# Fitting a minibinder to a DUF2384 protein

The surface covered by this binder is mostly helical, with small and nonpolar side chains set among polar and charged ones. It belongs to a DUF2384 domain-containing protein from Pseudoalteromonas, and the binder is a three-helix protein of 66 residues.

Target sequence: MTRSNVNLESTESALVALKAFFSIMTQWRVSEEEQRILLGNPTNEVFETWKCGEATSLEKDVFMRISYVIGIYKNLMTLFPKQNQANEWLHKPNKAFDGSTALGLMLLGQTVHLREVRRYLDAQL

Starting binder: MTLEEALDRLAPLMVADFRLGYRPDGRDLEEFIEFFVSLLSRQSGSSREEAREAVREEIREIERRQ

The predicted pose of the binder on its target:
């Protein structure tokens, strides 16, 4: 009998996902307004409860967004050994994104935009 | 930074990646381990052997907590 219990509807799964997300946001220096966009534009009230570790559950779309953000972080740390190099890339204009920054593309607010950046980085590995 | 400091920084990501991205086919676990061993070793200057033990201990802690 397995002791690992991945329950996407559980409070523990929600808190685990959010803790990782906010750790990454701190490392990337993403503002709270931008963080809300990346999470699918929860109300400010809901967002604050998530920051305080008081989430009870998350929608599957929010888990998917966080999964893309984790994947982007891992790809950047594979491509760039130091955090400041990864952060510089994320915030720099890029021809692959028609002169927008990767973060700017992510902030368009749809899950597909996170996937696009993730897939671009996958191809660079 | 020290191995402990690097592990403390990376632990939330390790927990999330393990719980939410982990797959039971064994290959995903091996890729998880390799990624974090390399990253931890780079950031701390520790040997890969030391980093591997730290990653395995963290996995044991994660499994113990569910």
């Amino acid at each position: 009998m397995t002791r690992s219990n991945v329950n996407l509807e559980s409070t523990e799964s929600a808190l685990v996902a959010l803790k990782a997300f906010f750790s990454i946001m701190t490392q990337w220096r993403v503002s709270e307004e931008e963080q809300r966009i990346l999470l699918g534009n929860p109300t400010n009230e809901v967002f604050e409860t998530w920051k305080c570790g008081e989430a009870t559950s998350l929608e599957k779309d929010v888990f998917m967004r966080i999964s893309y953000v984790i994947g982007i972080y891992k790809n950047l740390m594979t491509l760039f050994p130091k955090q400041n190099q990864a952060n510089e890339w994320l915030h720099k204009p890029n021809k692959a994104f028609d002169g927008s920054t990767a973060l700017g593309l992510m902030l368009l607010g749809q899950t597909v935009h996170l996937r696009e950046v993730r897939r671009y980085l996958d191809a660079q590995l | 930074m020290t191995l402990e400091e690097a592990l403390d920084r990376l632990a939330p990501l390790m927990v999330a990646d393990f719980r939410l991205g982990y797959r039971p086919d064994g290959r995903d676990l091996e890729e998880f381990i390799e990624f974090f061993v390399s990253l931890l070793s780079r950031q701390s200057g520790s040997s890969r052997e030391e980093a591997r033990e730290a990653v395995r201990e963290e996995i044991r802690e994660i499994e113990r907590r569910q």

At the outset, the binder's first helix lies across target residues S13, V16, A17, K19, S23, I70, Y73 and K74, while its second meets target K74, M77 and P81. Each trial makes one or more swaps in the parent, the best design up to that point, and is judged against it. All structures and outcomes here come from computation, and none has been checked by experiment.

## The two helices facing the target

Trial 1 combines L13M, V15L, R19K and R65K, and predicted binding is much weaker. In the parent, binder L13 rests against target I70 and Y73, and binder V15 against target V16. Binder R19 only grazes the target, and R65 makes no lasting contact. The variant cannot be placed reliably. Reshaping the nonpolar contacts may be the cause, but no swap can be singled out.

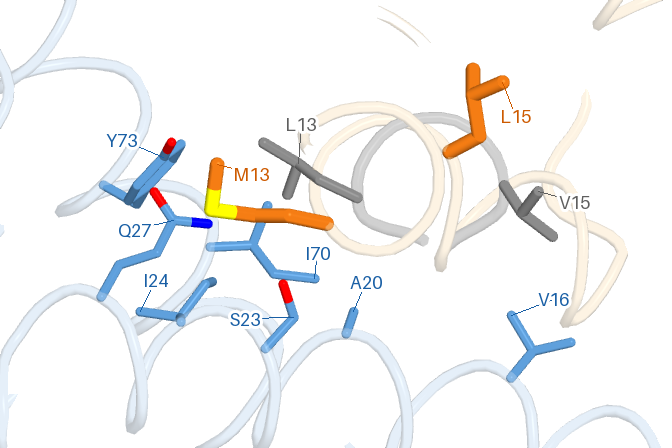
L13M and V15L, overlaid on the parent's pose near target V16, I70 and Y73, with old side chains gray, new ones orange and target residues blue. The close-ups each come from a single predicted structure, whose polar contacts are dashed; the text follows the consensus of the predictions, so the two can differ.

Trial 2 pairs Y22P with L39I and gives a better predicted binder. Binder position 22 has no stable contact as either tyrosine or proline. At position 39, isoleucine lies against target M77 just as leucine does, keeping a nonpolar partner for the methionine. The binder settles into a different position, but the contacts do not reveal which swap helps. Both are carried forward.

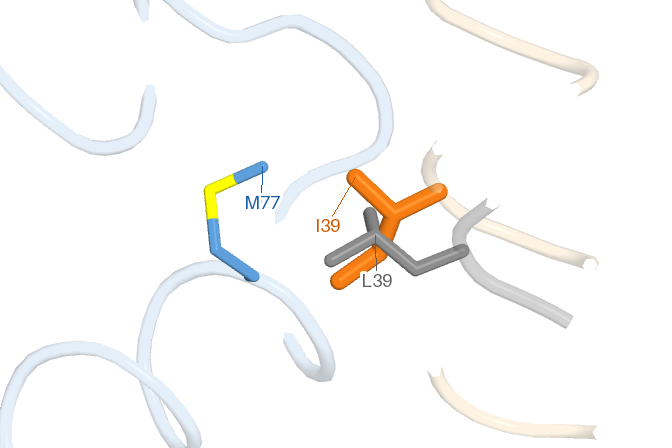
L39I beside target M77.

In trial 3, P12T and R23L together have a strongly negative predicted effect. The parent's P12 sits against target K19 and S23, whereas its R23 has no regular partner. The variant has no dependable placement, so its contacts cannot be read.

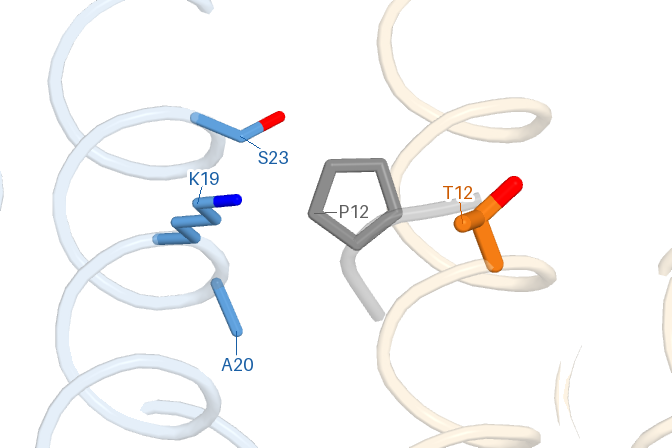
P12T, overlaid on the parent's pose near target K19, A20 and S23.

Trial 4 makes P12T alone, and the result is again a much poorer predicted binder with an uncertain placement. This swap is therefore enough to account for the previous loss. Proline's compact, rigid ring may matter while it is seated against target K19 and S23.

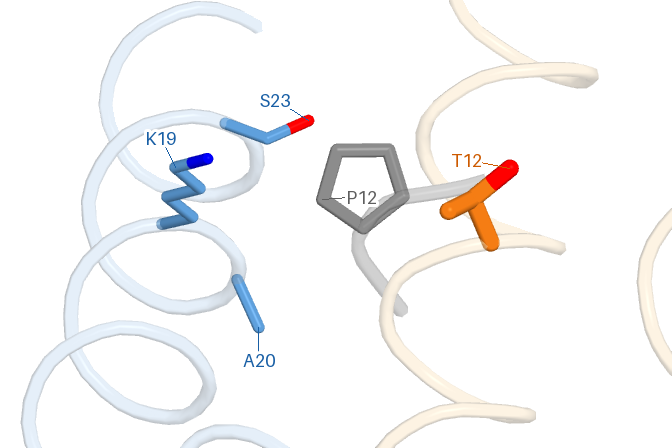
P12T as a single swap, overlaid on the parent's pose beside target K19, A20 and S23.

Trial 5, with R19Y and L20K, is expected to be a far weaker binder. In the parent, binder R19 forms a salt bridge with target E12, and binder L20 covers target S13, V16 and A17. No trustworthy complex emerges for the variant. Tyrosine cannot supply the positive charge, and lysine brings a charge to a largely nonpolar patch, so either could be responsible.

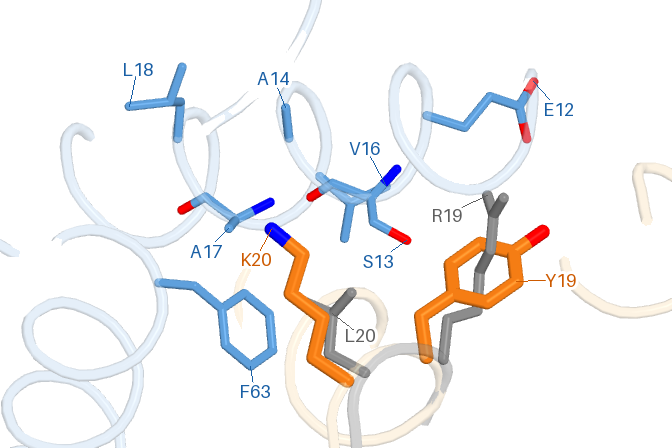
R19Y and L20K, overlaid on the parent's pose near target E12, S13, V16 and A17.

Trial 6 brings in F18A, L20F, I39L and Q43E, and predicted binding falls sharply. The binder moves, and its F20 keeps leucine's partners while adding target V6, L8 and F63 and a backbone hydrogen bond to target S67. Binder A18 newly reaches target M1. On the second helix, however, L39 only brushes target Y73 and M77, and E43 loses glutamine's faint contacts. Binder R9 also gives up a hydrogen bond to target Q27. The blame cannot be divided, but extra contact in one place evidently need not improve the whole.

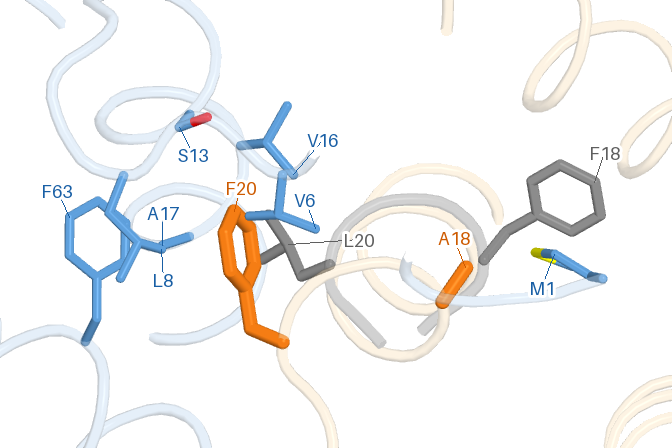
L20F and F18A near target M1, V6, L8, V16 and F63.

Trial 7 is F35L, a much poorer predicted binder. The parent's F35 lies against target K74, whose long hydrocarbon stem can rest on an aromatic ring. With leucine, the binder's position becomes uncertain. Since leucine is also hydrophobic, the ring's size or flat shape is probably what counts.

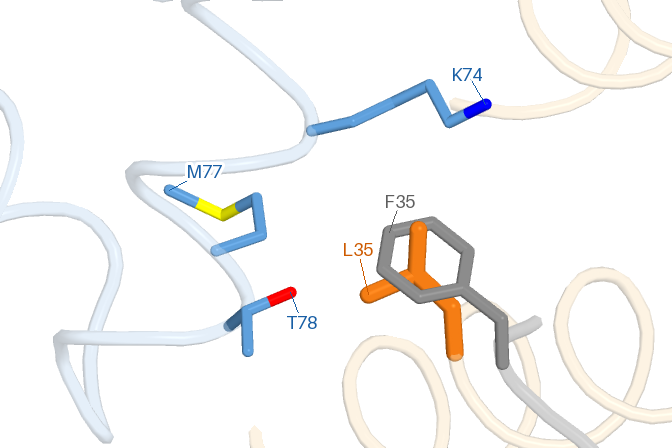
F35L near target K74, M77 and T78.

## The surface around target K74 and E12

Trial 8 combines A11S, R23L, P24A and F32R, and predicted binding is stronger. Binder L23 now leans on target I70 and K74, where arginine made no lasting contact. Positions 11, 24 and 32 have no consistent partners before or after. Binder F35 gains target M77, while binder D17 no longer lies as closely against target K74. Trading a positive charge for a nonpolar group near a lysine is a plausible benefit, though this trial does not isolate it. All four swaps enter the parent.

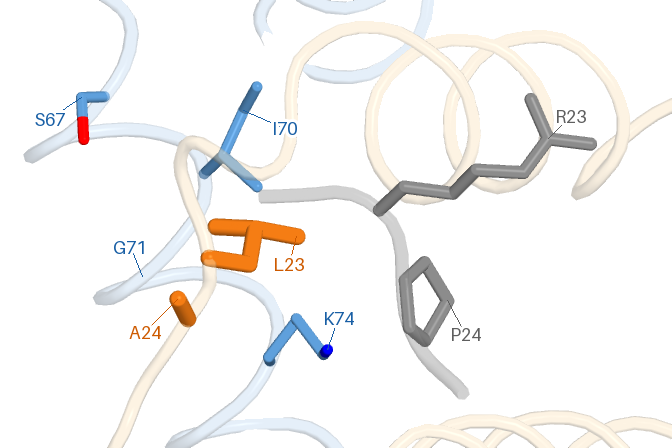
R23L and P24A near target S67, I70 and K74, with the old binder overlaid on the new pose.

In trial 9, the predicted effect of R19L is negative. Leucine touches target V16 but cannot keep arginine's salt bridge to target E12. As the binder repositions, its L20 and L23 reach target F63, while contacts with target S13, S23 and Q27 drop away. The new nonpolar contacts apparently do not repay these losses.

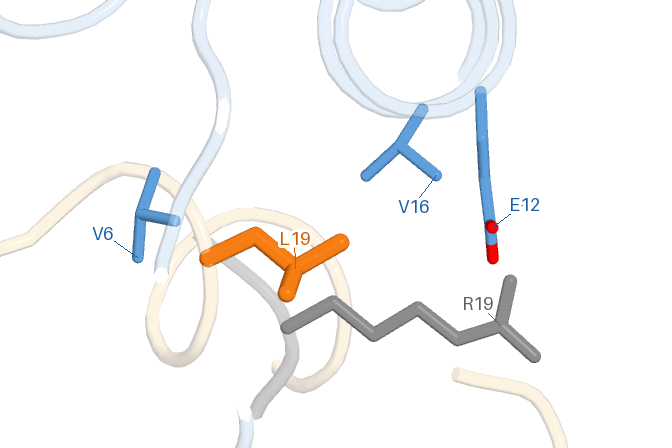
R19L near target V6, E12 and V16.

Trial 10 joins R9T to D17W, and the design is expected to be a much weaker binder. Binder T9 still touches target Q27 but lacks arginine's hydrogen bond to target Q83. Binder W17 rests against target K74 in place of aspartate's salt bridge, and binder F35 loses target M77. Removing the charge pair is a likely cost, although it cannot be separated from the swap at position 9.

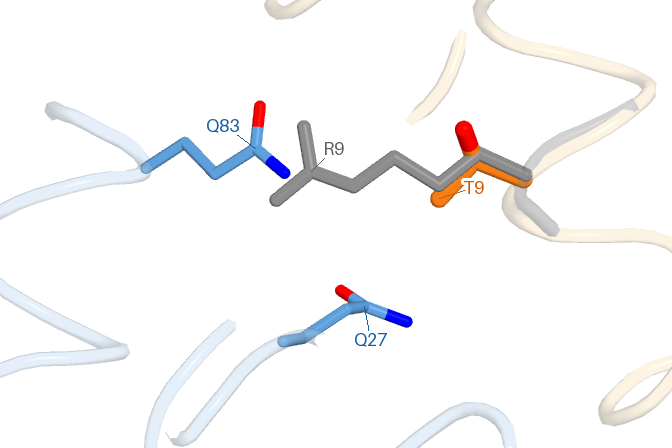
R9T near target Q27 and Q83.

With L23D in trial 11, predicted binding is far weaker. Aspartate might seem a natural partner for target K74, yet it makes no stable contact, and leucine's hold on target I70 and K74 is gone. Binder R27 also ends up near target K74, placing like charges together. Position 23 seems to benefit from a nonpolar side chain, which fits the earlier gain when leucine replaced arginine.

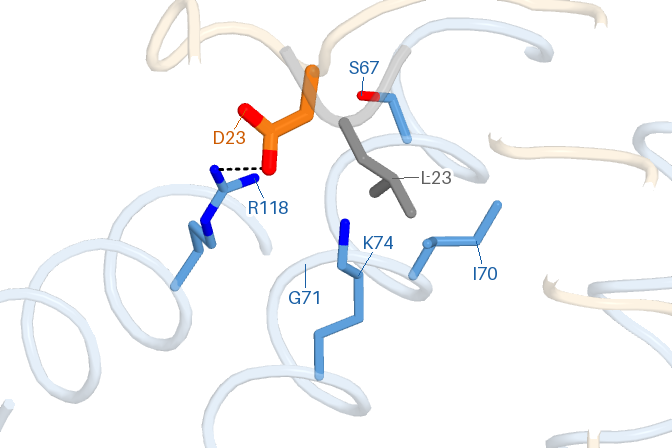
L23D near target I70, K74 and R118.

## The face around target V16 and A20

Trial 12, A16G, yields a much poorer predicted binder. The parent's A16 only lightly touches target V16, A20 and I70, and glycine no longer reaches I70. Nearby, binder L20 loses target S13 and V16, although binder R19 and A24 pick up contacts. The methyl group may fill a small space, and glycine's flexibility may also loosen the helix.

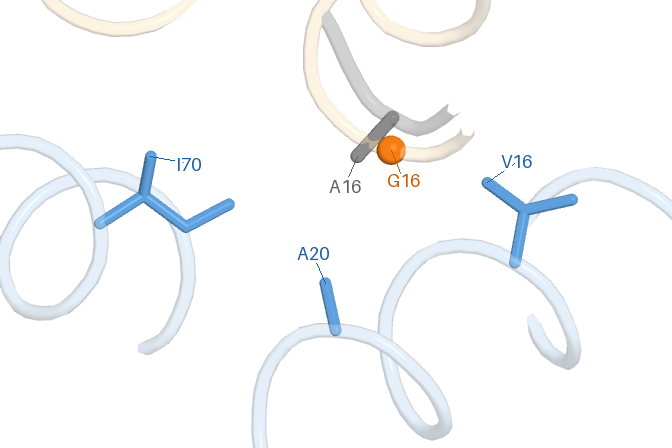
A16G near target V16, A20 and I70.

Trial 13 makes L20V, and predicted binding is much stronger. Leucine covers target S13, V16 and A17, whereas valine keeps A17, meets target F63 and S67, and forms a backbone hydrogen bond to S67. The whole binder adjusts: its R19 lies along target E12 and V16, and its D17 closes on target K74. Meanwhile binder R9 leaves target Q27, P12 leaves target S23, and L13 leaves target I70.

The shorter side chain probably lets the helix seat more snugly. Reaching F63 and S67 is no guarantee in itself, since phenylalanine does so too among the swaps of trial 6. L20V is carried forward.

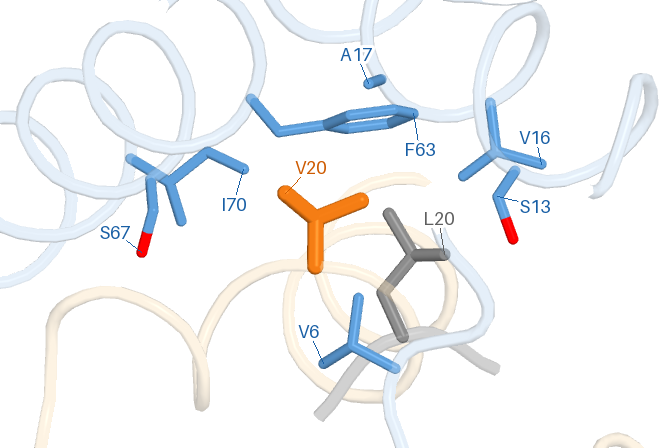
L20V near target V16, A17, F63 and S67.

Trial 14 returns to P12T, and predicted binding is essentially unchanged. In this parent, binder P12 has no lasting contact. Threonine touches target K19 and A20, while binder V20 eases off target S67 and binder A24 off target M64. Compared with trial 4, this suggests that proline matters chiefly when it lies against the target, so a swap's cost can depend on the design around it. The parent keeps P12.

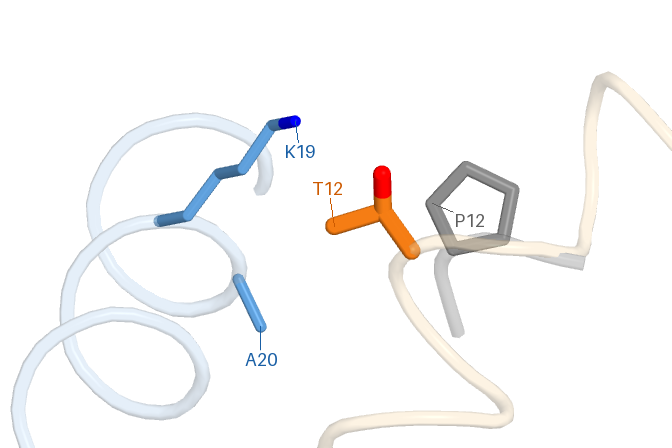
P12T near target K19 and A20.

In trial 15, L13Y has a strongly negative predicted effect. Binder L13 rests on target Y73. Tyrosine keeps that contact, extends to target A20, S23 and I24, and hydrogen-bonds to target S23 and Q27. Elsewhere, though, binder R19 loses target V16, V20 loses its side contact with target S67, and A24 loses target M64. The larger ring may prop the helix away from these partners, outweighing its own gains and those on the second helix.

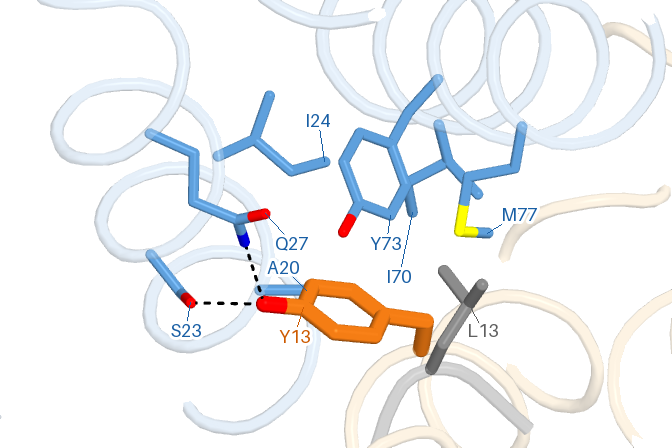
L13Y near target S23, Q27 and Y73.

## The outer helix and the contact face

Trial 16 is E58Q, and the predicted effect is about neutral. Binder position 58, on the third helix, has no regular target contact with either side chain, so removing its charge has little at the interface to disturb. The parent stays as it is.

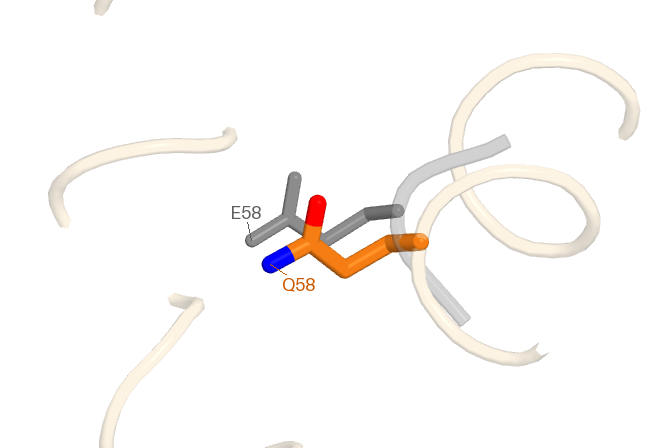
E58Q, with no target residue close enough to be drawn.

Trial 17, A16V, is expected to be a far weaker binder. Valine presses on target V16 and I70, which alanine only skims. The binder is displaced, with its D17 drawing back from target K74, its R19 from target V16, and its V20 from target A17 toward S13 and V16. Together with the glycine result, this suggests a space that suits a methyl group and little more.

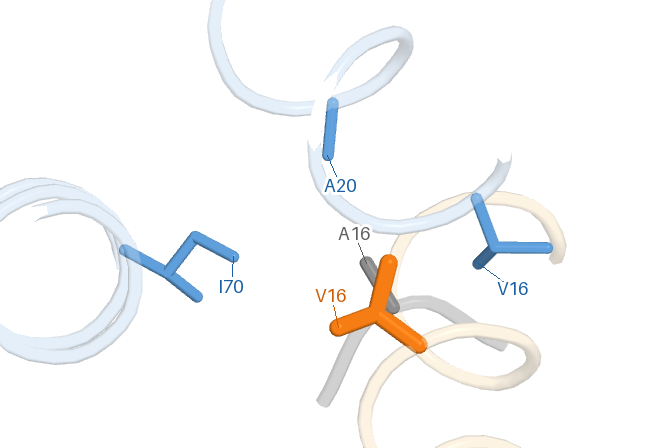
A16V near target V16, A20 and I70.

## What this surface asks of a binder

The best design overall comes from trial 13 and carries A11S, L20V, Y22P, R23L, P24A, F32R and L39I. It is a much better predicted binder than the start, and its interface is modelled with confidence.

Final binder: MTLEEALDRLSPLMVADFRVGPLADGRDLEERIEFFVSILSRQSGSSREEAREAVREEIREIERRQ

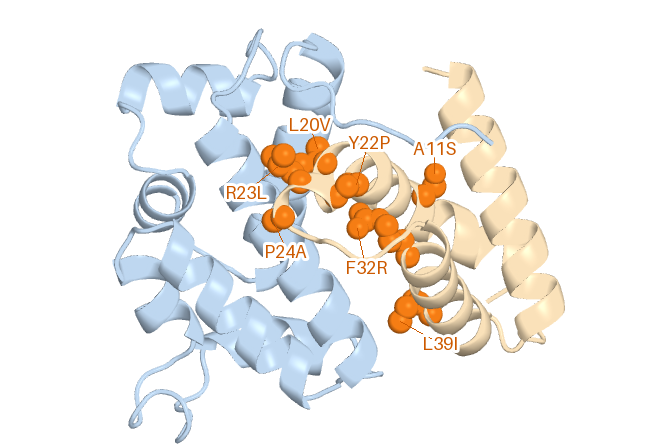
The final complex, with the target pale blue, the binder pale orange and side chains that differ from the start as orange spheres.

The predictions favor compact nonpolar side chains along the first helix: alanine at binder position 16, valine at 20 against target A17, F63 and S67, and leucine at 13 against target Y73. Binder position 23 also suits leucine, which in the final complex meets target L8, F63 and M64. Binder A24 lies against target M64, S67 and Y68, and the backbone of this stretch hydrogen-bonds to target S67 and R118.

On the second helix, the favored arrangement is an aromatic F35 against target K74 and M77, with an aliphatic residue at 39 beside M77 and binder R42 hydrogen-bonding to that methionine's backbone. Salt bridges join binder R19 to target E12, binder D17 to target K74, and binder R27 to target D122, though only the first is probed by a single swap. Binder R32 sits near the like charge of target K74, at a cost that is untested.

The predictions argue against tyrosine at binder position 13, shrinking or enlarging A16, an acid at 23, and leucine in place of R19 or F35. Above all, they favor side chains that let the whole helix sit well over those that only add contacts of their own.